The target was the ribonuclease P protein component of a Xanthomonadales bacterium: MKFSRQSRLLKPAEFKLVFQRPIRSGDHYFRVLARANNIERHRLGMAVSRKTCPKAVGRNRIKRVVRESFRARLAGSRTAGASLDFVVMPTVQAASQSNKILDESLAAHWLRLTRKAGNHNAADRQDRLRTQK

The starting design was a 74-residue minibinder: SLSEYFDLEFEDGFPQQAFEDFYNFLVENGYGEEYLELFQDLDFIEAFFQFIGENPEYSDEAFRRFLEDFLARQ

The site combined a hydrophobic sheet surface (target L33, A47, V87 and M89) with many basic residues, including R24, R31, R35, R59, K63 and R67. The binder's strand paired with the target backbone between L44 and R50, while its third helix lay across the sheet. All structures and binding effects were computed rather than measured, and may be mistaken. Each mutant was built on the current lead, the best design up to that point, and compared with it.

The first mutant was D12G/L42P. Binder D12, in a loop, had formed a salt bridge with target R41, and L42, in the third helix, had rested against target R31 and M89. For predicted binding, the pair was beneficial, and the mutant became the current lead. G12 made no stable contact, and P42 retained only R31. The contacts did not explain the gain, although glycine and proline may have suited the local backbone shape.

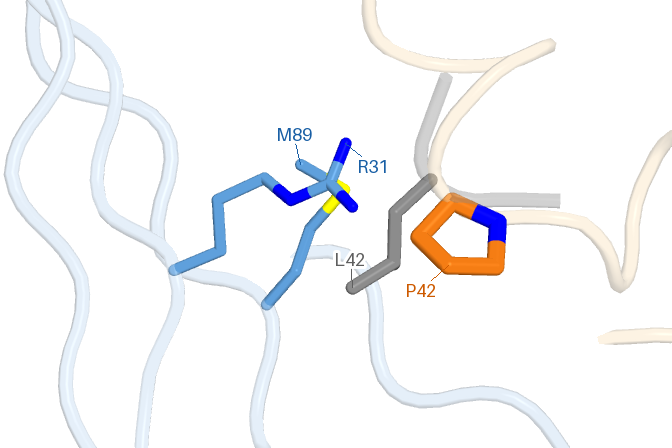
L42P is shown with target R31 and M89, with the old side chain gray, the new one orange and target residues blue. Dashes in these pictures mark polar contacts in a single prediction; a bond that most other predictions lack is treated as absent in the text.

In F6I/L8F/G53S, strand residues F6 and L8 had both touched target A47, with F6 also reaching S49, while G53 in the third helix had made a backbone hydrogen bond to target Q20. This mutant was predicted to grip the target better and was carried forward. I6 added contact with target V48, F8 stayed on A47, and S53 met target P22 and hydrogen-bonded to R35. Binder E54 also gained a salt bridge to target R21. Either strand packing or the new polar contacts could have been responsible.

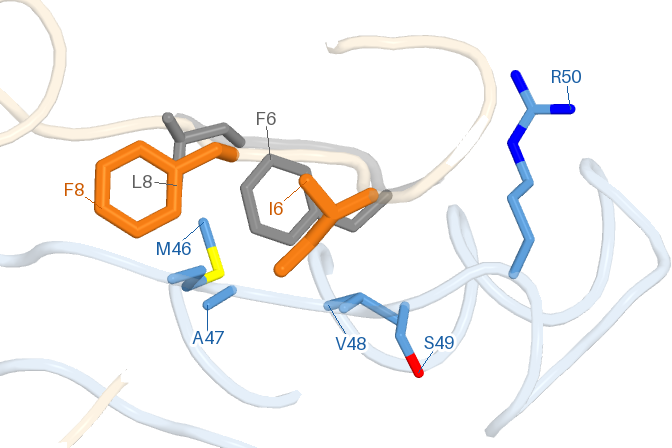
F6I and L8F are shown along target residues M46 to R50.

F10M/D43E changed a strand phenylalanine lying on target G45 and V87 and a third-helix aspartate paired with target R31. The substitutions greatly hindered modelled binding. The binder shifted, M10 kept only G45, E43 scarcely reached R31, and the backbone bond between binder E11 and target L44 disappeared. The flat ring, the shorter acid or both probably helped seat the binder.

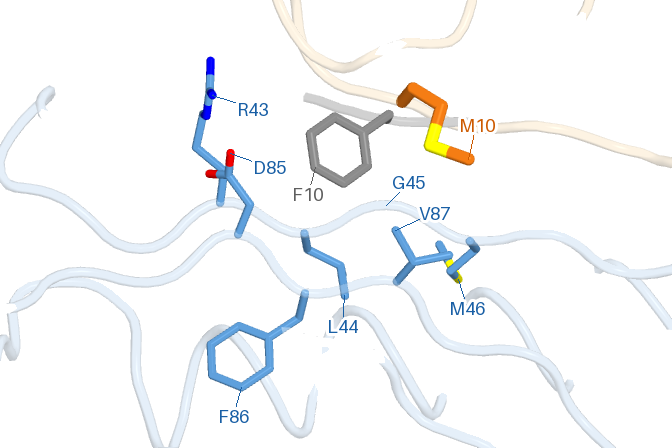
F10M is shown with target G45, V87 and their neighbours.

S3D/Q40F/D43Y altered loop residue S3, whose backbone had bonded to target R50, and again replaced the partner of target R31. Q40, in the second helix, had touched target S49 and K51 and bonded to the backbone of R50 and K51. Predicted affinity stood far below that of the current lead. The binder could not be placed reliably, so lost polar contacts and added aromatic bulk were only possible causes.

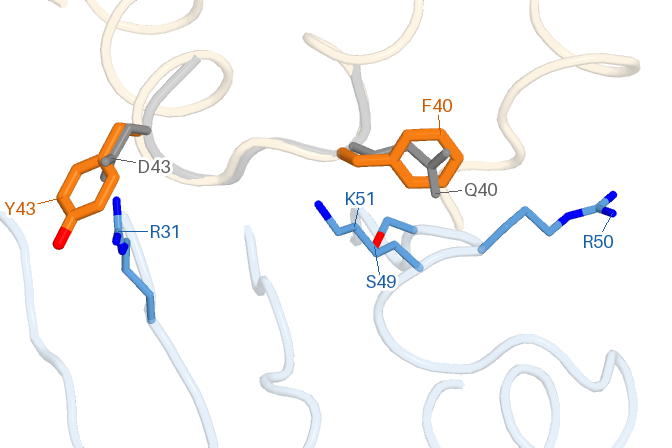
Q40F and D43Y are laid onto the earlier design's pose beside target R31, S49, R50 and K51.

E9Q/I45F/S53D involved a strand glutamate bridged to target K63 and R67, a third-helix isoleucine against target M89, and the serine contacting target P22 and R35. For computed binding, the combination was very harmful. No dependable arrangement of the complex emerged. Neutralizing E9 may have weakened attraction to the basic helix, but its effect could not be separated from the others.

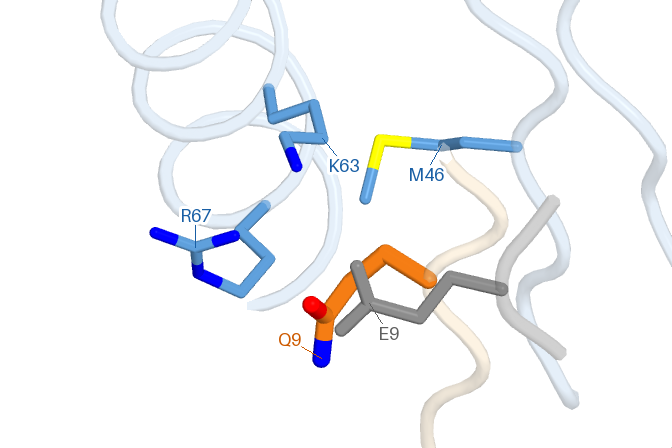
E9Q is shown with target M46, K63 and R67.

Next came E11I/A18P. Strand residue E11 had paired with target R41, touched R43 and bonded to the L44 backbone, whereas A18 in the first helix had no lasting contact. The mutant was expected to hold the target better and became the current lead. I11 preserved the backbone bond and lay against target L44 and R67, P18 reached target L10, and the backbones of binder G12 and G13 bonded to target R41 and R43, respectively. Together these contacts apparently outweighed the losses, which included the salt bridges of binder E11 and E54.

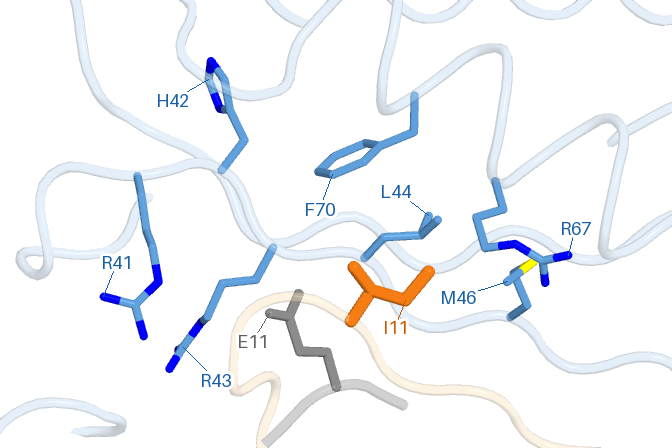
E11I is shown among target R41, R43, L44, R67 and F70.

P15D/F25W replaced a loop proline touching target E14 and a first-helix phenylalanine without steady target contact. The pair was essentially binding-neutral in the prediction and was not retained. Neither new residue engaged the target, suggesting that the proline's contact contributed little.

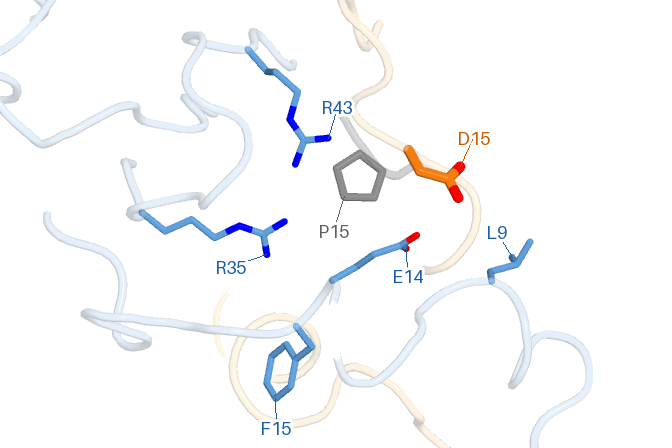
P15D is shown near target L9, E14 and F15.

In F25L/F49H/Y58F, the main interface residue was F49 of the third helix, which had covered target P22, L33, R35 and V87. Binder F25 had no target partner, and loop residue Y58 had only grazed target Q6 and L10. Computed affinity fell far below that of the current lead. H49 hydrogen-bonded to R35 and kept V87 but lost P22 and L33, while L25 and F58 made no stable contacts. A smaller, polar ring probably suited this patch poorly, although L25 might also have disturbed the binder's own packing.

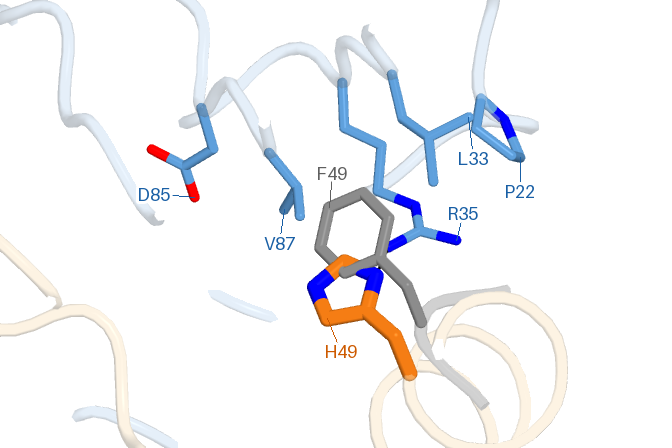
F49H is shown with target P22, L33, R35 and V87.

I11Y/Q40E/E46Q changed the isoleucine on target L44 and R67, the glutamine on target S49 and K51, and a third-helix glutamate that had bridged to target R24 and R31 and touched L33. For predicted binding, the set was harmful. Y11 added contact with target M46 and a hydrogen bond to R67, and E40 preserved the existing contacts. Q46 still touched L33 but exchanged its salt bridges for a hydrogen bond to R31, a plausible source of the decline.

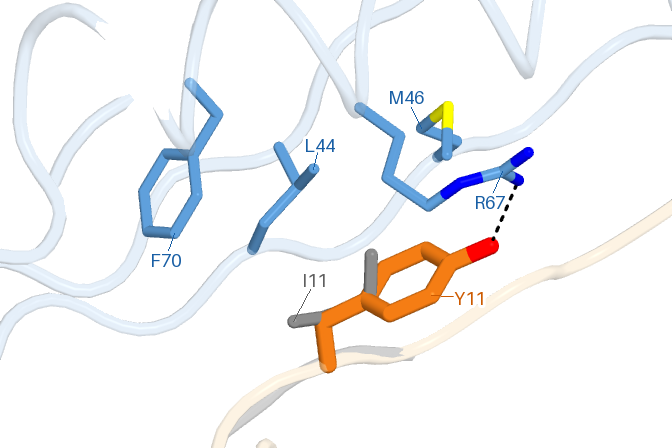
I11Y is shown with target L44, M46, R67 and F70.

I45T/F49L acted on the third helix, where I45 had met target M89 and F49 had spanned the patch around target L33. The binder was modelled to grip the target less well. T45 still touched M89, but L49 kept only target V87. As with histidine, the reduced coverage suggested that position 49 favored a large hydrophobic ring, although threonine's polarity may have contributed.

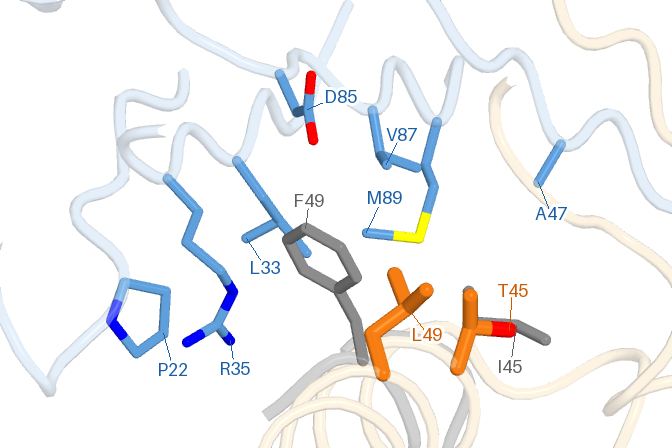
F49L and I45T are shown with target P22, L33, R35, V87 and M89.

G13S/D43Q replaced a loop glycine whose backbone had bonded to target R43 and the aspartate paired with target R31. The substitutions severely hindered predicted binding. S13 kept the backbone bond and added a hydrogen bond to target R41, whereas Q43 had no stable partner. Loss of the salt bridge was the likelier cause, though the loop may also have needed glycine's flexibility.

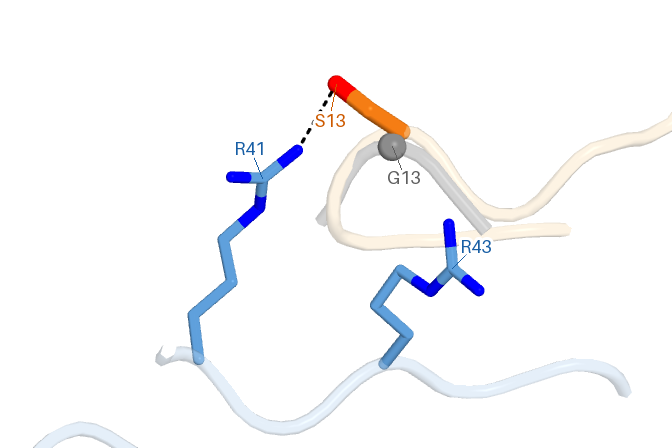
G13S is shown with target R41 and R43.

In D21W/E46Y, first-helix residue D21 had lacked steady contact, while E46 had bridged to target R24 and R31. Expected affinity stood about level with that of the current lead, which was kept. W21 lay against target R8 and L10. Y46 bonded to the R31 backbone and contacted target R31, L33, V87 and M89. Added aromatic packing may have offset the lost salt bridges, so charge at position 46 did not appear indispensable.

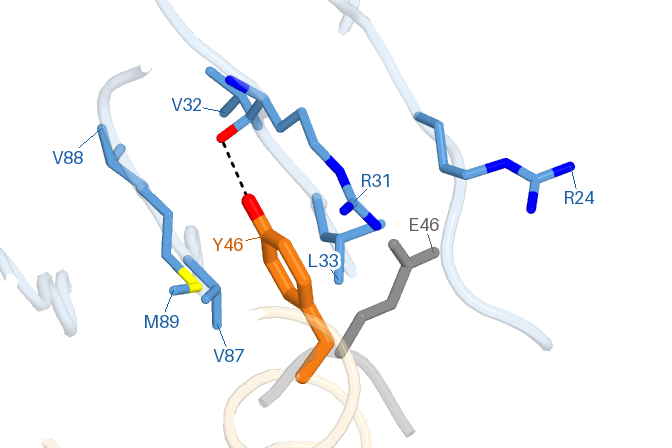
E46Y is shown with target R24, R31, L33, V87 and M89.

F25K/E46V changed the same arginine-paired glutamate along with F25, which had no regular target contact. For modelled binding, this was strongly detrimental. The binder moved on the target, V46 retained only target L33, and K25 found no partner. Valine probably offered too little packing to replace the salt bridges, and lysine may have unsettled the binder's fold.

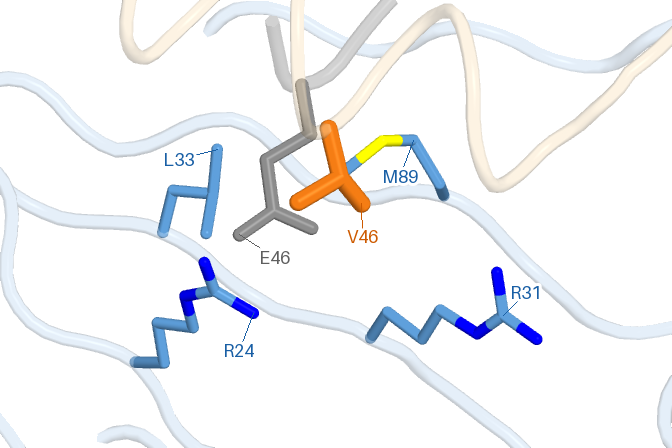
E46V is shown with target R24, R31, L33 and M89.

S3G/D7N/F14R affected the strand and its flanking loops. S3 had bonded to target R50, D7 had paired with the target V48 backbone and bridged to R59 and K63, and F14 had covered target R43 to G45, D85 and V87. The mutant was predicted to hold the target far more weakly, and its placement was too uncertain to assign contacts. Removing an acid and putting arginine in place of a well-packed ring may both have been unfavorable on this basic surface.

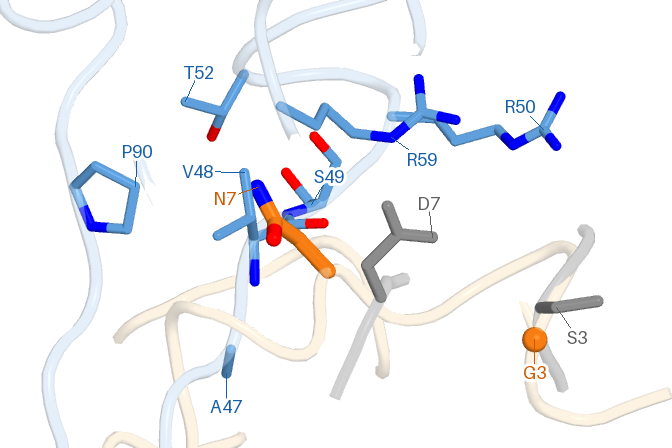
D7N and S3G are laid onto the earlier design's pose near target V48, R50 and R59.

D21I/S53E/D60A replaced the unengaged D21, the serine hydrogen-bonded to target R35, and a fourth-helix aspartate paired with target R5. The combination hindered computed binding. E53 formed a salt bridge with R35, but I21 and A60 made no lasting contacts. The new ion pair may not have compensated for the one lost at R5.

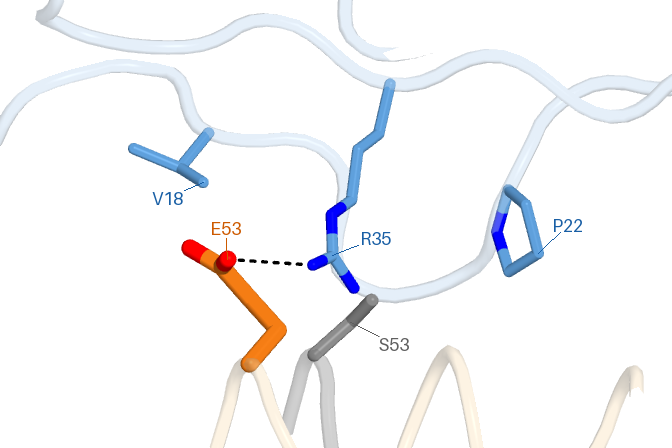
S53E is shown with target V18, P22 and R35.

E46D/E57I shortened the acid paired with target R24 and R31 and replaced a loop glutamate that had no stable partner. Predicted affinity remained about level with that of the current lead, and the mutant was not adopted. D46 preserved the salt bridges and the contact with target L33, while I57 reached target L10. Either acid therefore seemed able to serve at position 46.

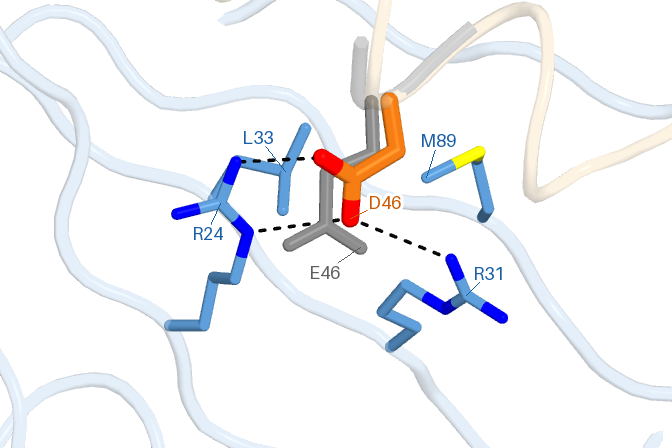
E46D is shown with target R24, R31, L33 and M89.

The best design overall carried F6I/L8F/E11I/D12G/A18P/L42P/G53S, had a confidently modelled interface, and was predicted to bind far better than the starting design: SLSEYIDFEFIGGFPQQPFEDFYNFLVENGYGEEYLELFQDPDFIEAFFQFISENPEYSDEAFRRFLEDFLARQ

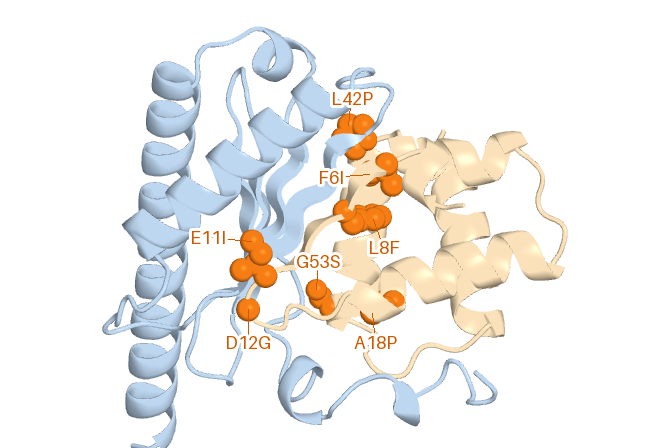
The final complex is shown with the target pale blue, the binder pale orange and side chains that differ from the start as orange spheres.

The predictions favored a binder strand paired with the target backbone from L44 to R50, carrying hydrophobic residues at positions 6, 8, 10 and 11 and acids at 7 and 9 facing target R59, K63 and R67. Beyond the strand, they favored glycines at 12 and 13, phenylalanine at 14, and proline at 18 against target L10. In the third helix, the preferred set was P42, D43 against target R31, I45 on target M89, F49 over target L33 and V87, and S53 beside target R35. Position 46 accepted either acid, or tyrosine when accompanied by W21, and binder D60 supplied a partner for target R5.

The predictions disfavored mutants that replaced binder D43, even with glutamate, removed the aromatic ring at 10, 14, 25 or 49, or neutralized interface acids without compensating packing. Because every mutant combined substitutions, these preferences for individual positions remained inferences.